# Side-chain substitutions at an antibody interface with a Shinella DUF982 protein

The site considered here, on a DUF982 domain-containing protein from Shinella, poses a problem of mixed chemistry. Aromatic and aliphatic side chains lie exposed on its helices, close to charged residues of both signs and a short strand. A binder must cover the nonpolar surface while compensating the polar groups that lose their water.

Target sequence: MRVPVLVDWPASVIVNLDELGGPQIVGSTREAAFLLMQFWPTRRGQAFGEALRLCADALDAHVDPKVARRAFLKAAEEAGIVVRLH

Starting antibody Fv: VH: EVQLVQSGAEVKKPGESLKISCKGSGYSGSINGIGWVRQMPGKGLEWMGIIDLDTSFTRYSPSFQGQVTISADKSITTAYLQWSSLKASDTAMYYCARFEFTGSESILHWGQGTLVTVSS VL: DIVMTQTPLSSPVTLGQPASISCRSSQSLPDLYGLSMLYWLQQRPGQPPRLLIYEISKRYSGVPDRFSGSGAGTDFTLKISRVEAEDVGVYYCMQLRKFIGTFGGGTKVEIK

Predicted structure:
Amino acid sequence: MRVPVLVDWPASVIVNLDELGGPQIVGSTREAAFLLMQFWPTRRGQAFGEALRLCADALDAHVDPKVARRAFLKAAEEAGIVVRLH
Amino acid sequence: EVQLVQSGAEVKKPGESLKISCKGSGYSGSINGIGWVRQMPGKGLEWMGIIDLDTSFTRYSPSFQGQVTISADKSITTAYLQWSSLKASDTAMYYCARFEFTGSESILHWGQGTLVTVSS
Amino acid sequence: DIVMTQTPLSSPVTLGQPASISCRSSQSLPDLYGLSMLYWLQQRPGQPPRLLIYEISKRYSGVPDRFSGSGAGTDFTLKISRVEAEDVGVYYCMQLRKFIGTFGGGTKVEIK
């Protein structure tokens, strides 16, 4: 039986994570927080720290999930792992 | 319901090759992997490595890097553990463990084990 | 590698009494909102490992509520509130950060 994937972002963010062997499609704040904590290529950087904080705030329903998505994208840009599909 | 079925017990001699398998069903996570775990007779559990079923990326524990090969056939949801040349010290029970991350849970599922006996 | 140090090595317990198993990691394990790859496993005699607890404190489906997990940082605990005969076996803590897993040395729970 398939377990549903949590989706709370209007559009996914795709990141290339060497620790997972390639591109990951991220559609929720909880997925983003998991990747930031367990598989992120660095734990240094202002955008990384802000993404953790804003993902936490969004999981507490203190900010809109779209704020967490934007912060996650900035952390991915900081780490140089954003995948663009154009 | 997730099921993991491993191939049957093996009796081998030193120097022989071996490939054992772990077949999964009911697979639906956003991140999925099959790991391999060794348990030598009377000993605890040791993580050997894991393969990502979507990318075929493998990651080995340092002590097993270069000692075994982990591979997969995604079309039949099966992972493999291989030795090119078995040693008597490879005698152990080998478990597969399926990692599944659904966005809400990070679950481990366990196979029944494959006993490998390597003796002269 | 993250070393998991598990105590005690053996826990003989009178039937119906509690048991407590400790696990310490050599590095702090990340845990934002329970998103940790910290597991507790049970291995009954002659059987494969079985998942009891995932994400530090979450009981897996079908696991009795007498099992509970807790902890944070480097210190984690599995408790069995009232040990039953079927609880005999070896218990392992395990972490899986970055897909490099490590296990505690195991705790043998037995009825005295």

All structures and binding outcomes described here are computed, not measured. Numbering runs sequentially along each chain; binder residues are marked VH or VL, and unmarked residues belong to the target. Each variant is made from the template, the best design up to that point.

## VH T55Q

The predicted binding call for VH T55Q is a loss, and the template is unchanged. The CDR-H2 threonine rests against G21. The longer glutamine may fit poorly so close to the target backbone, but the variant cannot be placed reliably enough to tell.

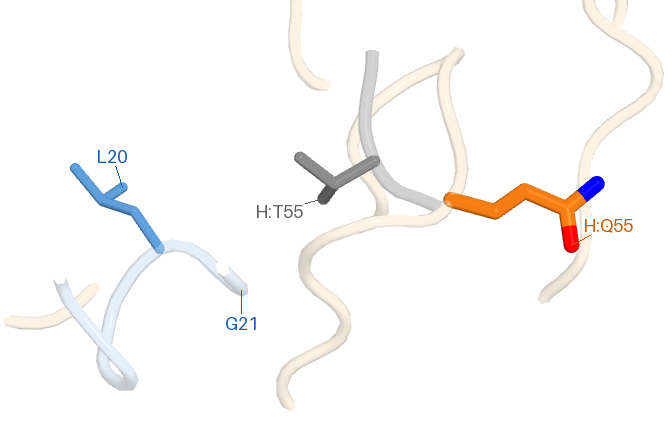
VH T55Q is overlaid on the template pose near L20 and G21, with the old side chain gray, the new one orange and target residues blue. In every panel, a dashed line is a polar contact in that particular model; the text goes by what most predictions agree on, which may be fewer bonds.

## VL Y33G

Should VL Y33G be adopted, the target is expected to be held more tightly. The CDR-L1 tyrosine contacts A56, L59 and D60, hydrogen-bonding to D60 and the A56 backbone. Glycine has no lasting contact, and VL M37 leaves Q38. However, R30 gains packing from VH F101 and hydrogen bonds from the backbones of VH T102 and VH E105. Removing the ring may let CDR-H3 settle closer. The substitution enters the template.

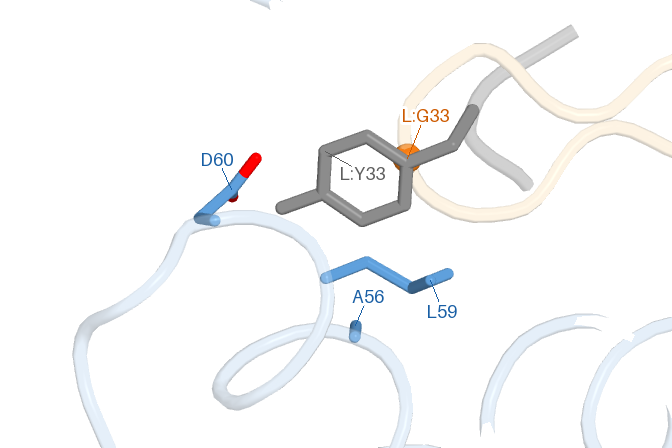
VL Y33G is shown with A56, L59 and D60.

## VH S104Y + VL K98S

After VH S104Y + VL K98S, the binder is predicted to bind far more loosely, and neither change is kept. The CDR-H3 serine only grazes R30, whereas the CDR-L3 lysine forms a salt bridge with E19, lies against Q38 and F39, and hydrogen-bonds to Q38 through its backbone. No dependable model of the variant emerges, so lost lysine contacts and added tyrosine bulk are both possible causes.

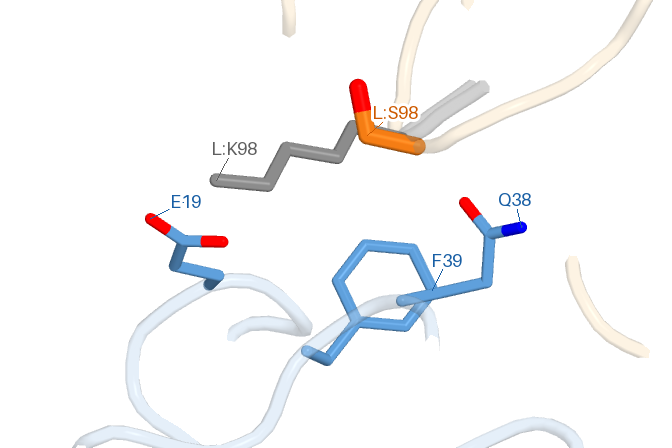
VL K98S is overlaid on the template pose beside E19, Q38 and F39.

## VL G34E

With VL G34E, the design ranks far below the template in predicted binding, so glycine stays. Neither residue at this CDR-L1 position maintains a target contact, leaving the loss unexplained by contacts. The loop may need a backbone conformation that favors glycine.

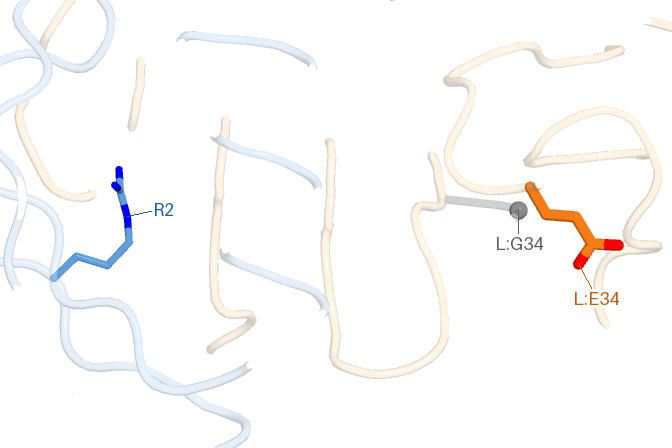
VL G34E is shown with R2.

## VH D52K

For VH D52K, the predicted outcome is a large gain of affinity. The CDR-H2 aspartate scarcely reaches L20, while lysine lies against it and hydrogen-bonds to Q24. The extra length plausibly serves both partners, offering methylene groups to the leucine and an amine to the glutamine. Nearby, E31 trades a hydrogen bond with VH S30 for packing with VH I31. The lysine is carried forward.

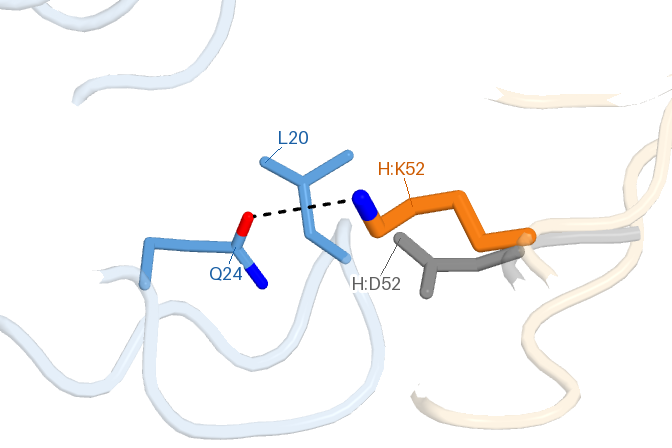
VH D52K is shown with L20 and Q24.

## VL L96Y + VL K98V

In models of the complex, the VL L96Y + VL K98V variant binds far less favorably than the template and is set aside. Tyrosine reaches F34, where leucine only brushes Q38. Valine preserves the backbone hydrogen bond to Q38 but lacks the lysine's packing against Q38 and F39. The binder also shifts, and VL M37 loses F34. Either CDR-L3 substitution could drive this rearrangement.

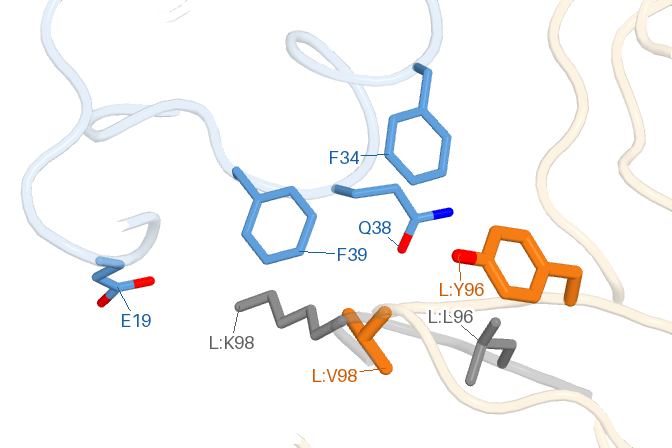
VL L96Y + VL K98V is shown with E19, F34, Q38 and F39.

## VH G29D + VL F99P

The computed binding call for VH G29D + VL F99P is a large loss, and the template stands. The CDR-H1 glycine lies at the fringe of I25 and E31, and the CDR-L3 phenylalanine covers L20 and F39. The variant's placement is uncertain. Aspartate might repel E31, while proline removes an aromatic surface and constrains the loop; their effects cannot be separated.

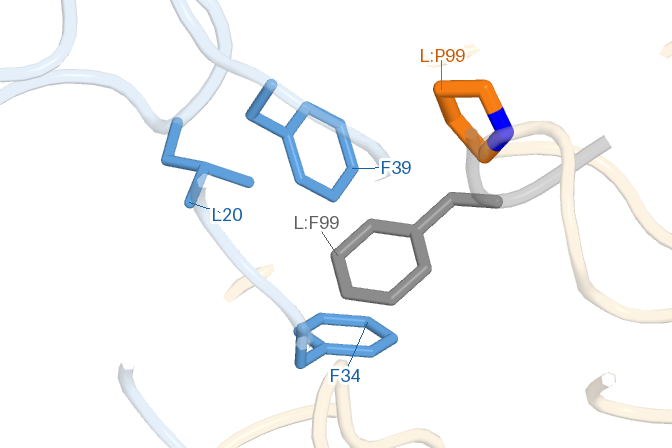
VL F99P is overlaid on the template pose beside L20, F34 and F39.

## VL L32Y + VL L96G

Should VL L32Y + VL L96G be adopted, the predicted hold on the target is much weaker, so both leucines remain. VL L32 sits against A33, L52 and A56. Tyrosine leaves A33, adds M37 and R53, and hydrogen-bonds to the backbones of L52 and R53, while glycine gives up a marginal contact with Q38. The added contacts do not explain the loss; an oversized ring or a loosened CDR-L3 might.

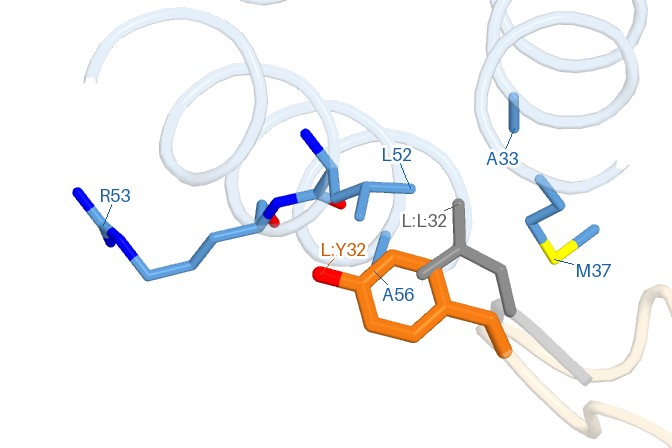
VL L32Y is shown with A33, M37, L52, R53 and A56.

## VH F101Y + VL K98Q

After VH F101Y + VL K98Q, binding is expected to be much looser, and the pair is dropped. In the template, the phenylalanine spans R30, E31 and F34, and the lysine engages Q38 and F39. The variant yields no trustworthy pose. Burial of the tyrosine hydroxyl or loss of the lysine's reach and charge could be responsible.

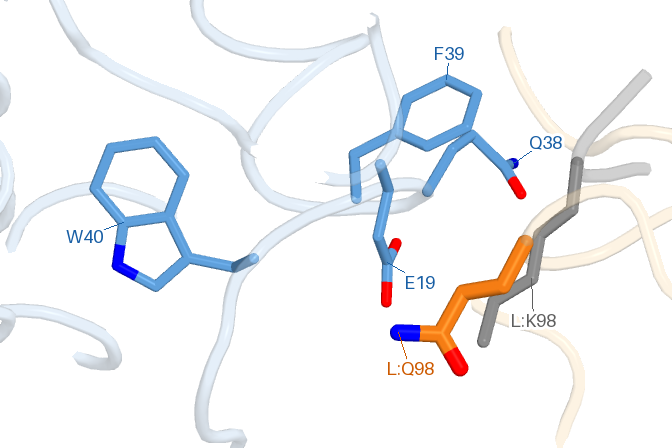
VL K98Q is shown with E19, Q38, F39 and W40.

## VH F101L + VH S104K

With VH F101L + VH S104K, the design ranks above the template in predicted binding. Leucine retains the contacts with R30, E31 and F34, suggesting that this patch does not require a ring. Lysine settles against V7, whereas serine only skirts L6 and R30, and VH T55 gains contact with G22. Neither CDR-H3 substitution can be credited alone, and both enter the template.

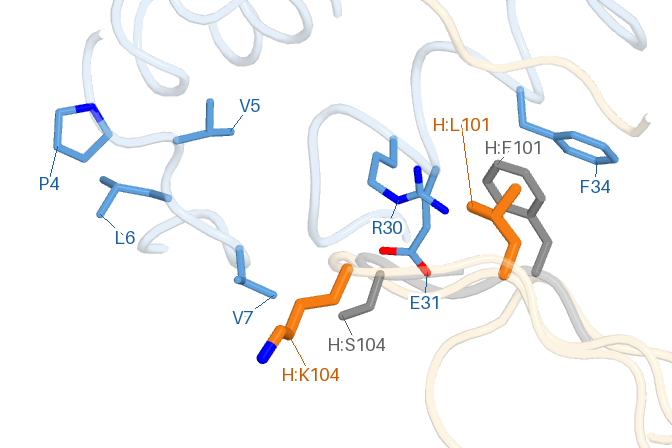
VH F101L + VH S104K is shown with L6, V7, R30, E31 and F34.

## VL L32M

For VL L32M, the prediction is essentially no change in affinity, and leucine is retained. Methionine keeps the contacts with A33, M37, L52 and A56 and adds C55, while VL P30 loses M37. This nonpolar patch appears to accept either side chain.

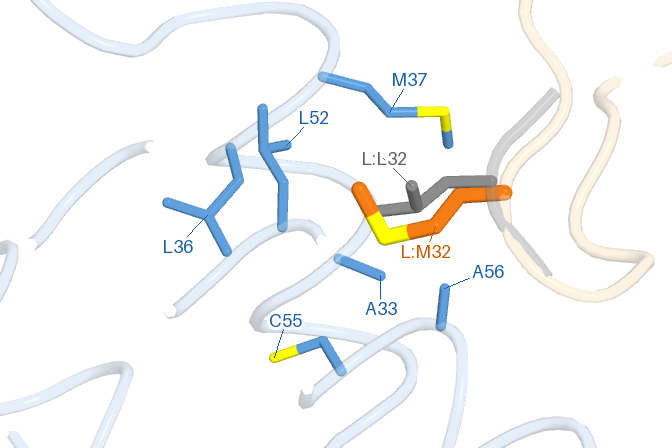
VL L32M is shown with A33, M37, L52, C55 and A56.

## VH G103S

In the modelled complex, the VH G103S variant binds about as favorably as the template, which keeps its glycine. That residue lies at the edge of V7, S28 and R30. Serine contacts L6, hydrogen-bonds to its backbone, and uses its own backbone to bond with R30. The cost of desolvating these polar groups may cancel the benefit.

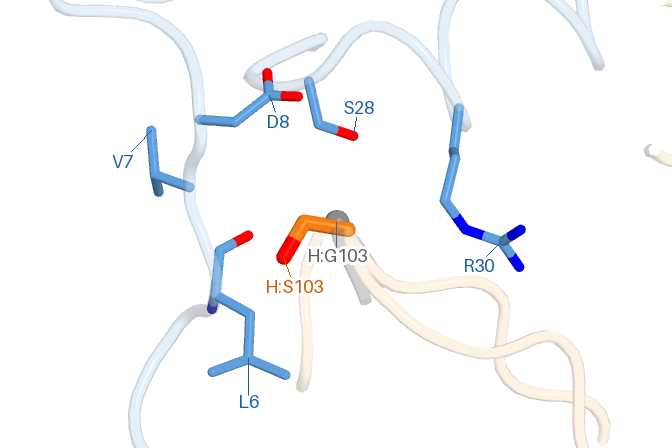
VH G103S is shown with L6, V7, S28 and R30.

## VH L101R + VL L96H

The predicted call for VH L101R + VL L96H is a large loss of binding, and neither is adopted. The VH leucine covers R30, E31 and F34, while the VL leucine hardly meets Q38. Arginine would bring positive charge near R30, and histidine could disturb CDR-L3, but without a reliable pose both explanations remain conjecture.

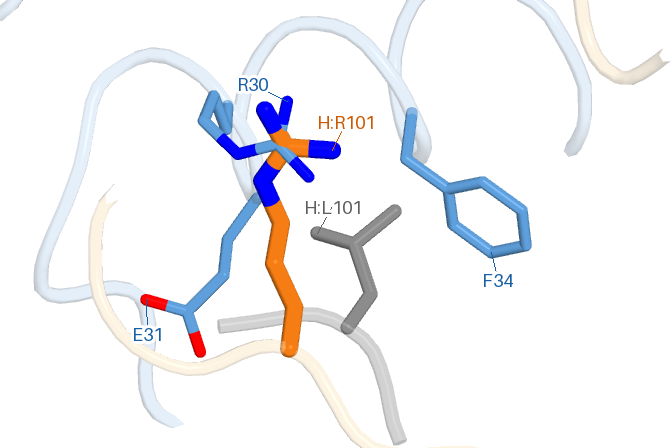
VH L101R is overlaid on the template pose beside R30, E31 and F34.

## VH F99L

Should VH F99L be adopted, the target is predicted to be held about equally tightly, so the template is unchanged. Leucine lacks the CDR-H3 phenylalanine's contact with F34. VH K52 also loses L20, VH T55 loses G22, and the VH E105 backbone releases R30. The contacts do not explain why these losses cost so little.

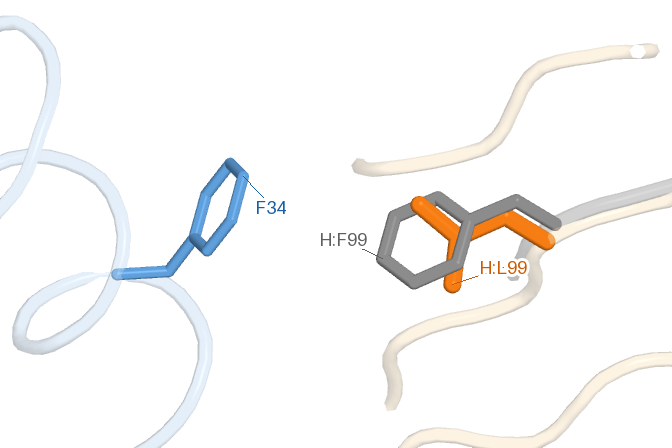
VH F99L is shown with F34.

## VH S30Q

After VH S30Q, the binder is expected to bind much as before, and serine stays. This CDR-H1 residue touches I25 and hydrogen-bonds to its backbone. Glutamine merely skims I25 and E31, and VH T55 loses G22. The serine's hydrogen bond may be worth little more than one to water.

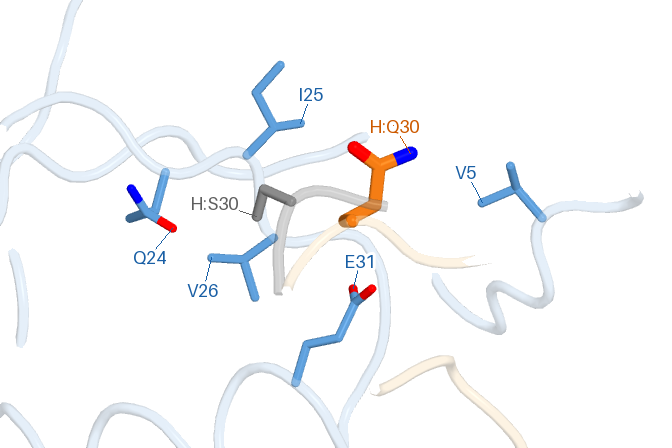
VH S30Q is shown with Q24, I25, V26 and E31.

## VH S30Q + VH F57N

With VH S30Q + VH F57N, the design ranks alongside the template in predicted binding and does not replace it. Glutamine again forfeits the bond to I25. In CDR-H2, asparagine contacts L20 and G21, where phenylalanine contacts E19 and L20. E19 gains a salt bridge with VL K98, while VH R59 rests against it and hydrogen-bonds to its backbone. These interactions may offset the missing ring.

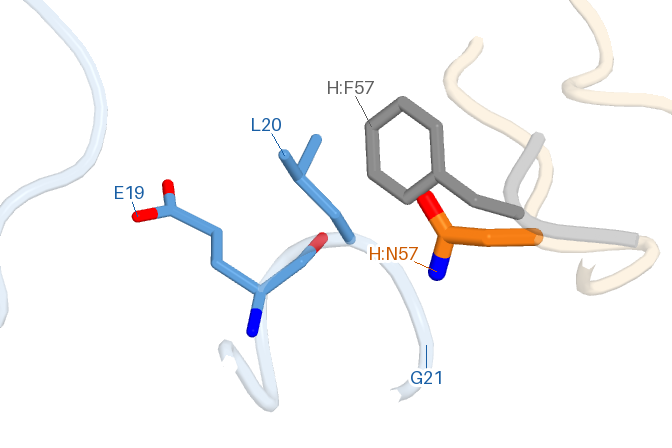
VH F57N is shown with E19, L20 and G21.

## VL Y33G + VH D52K + VH F101L + VH S104K

The best design overall carries these four substitutions and is predicted to bind far better than the starting Fv, with a confidently modelled interface.

Final sequence: VH: EVQLVQSGAEVKKPGESLKISCKGSGYSGSINGIGWVRQMPGKGLEWMGIIKLDTSFTRYSPSFQGQVTISADKSITTAYLQWSSLKASDTAMYYCARFELTGKESILHWGQGTLVTVSS VL: DIVMTQTPLSSPVTLGQPASISCRSSQSLPDLGGLSMLYWLQQRPGQPPRLLIYEISKRYSGVPDRFSGSGAGTDFTLKISRVEAEDVGVYYCMQLRKFIGTFGGGTKVEIK

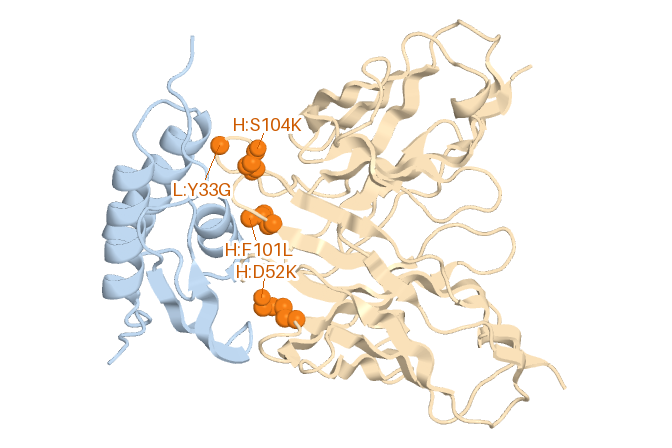
The final complex is shown with the target pale blue, the binder pale orange and the side chains that differ from the start as orange spheres.

The predictions favor nonpolar coverage of the helical face around F34. Leucine serves at VH 101, supported by VH I31, VL L35 and VL M37, while VL F99 extends the cover to L20 and F39. Leucine or methionine suits VL 32, between A33 and A56. Around this core, the models favor glycine at VL 33 and VL 34, threonine over glutamine at VH 55, and long basic side chains: most clearly lysine at VH 52 and, on evidence from paired substitutions, at VH 104 and VL 98. E19 pairs with VH R59, and R30 with VL E55 and the CDR-H3 backbone.

The tested substitutions at VH 30, VH 57, VH 99 and VH 103 make little computed difference. The predictions argue against tyrosine at VL 33 and acidic residues at VL 34 or VH 52. More tentatively, because these changes occur only in pairs, they disfavor tyrosine or arginine at VH 101, tyrosine at VL 32 or VH 104, aspartate at VH 29, and replacement of VL L96, VL K98 or VL F99.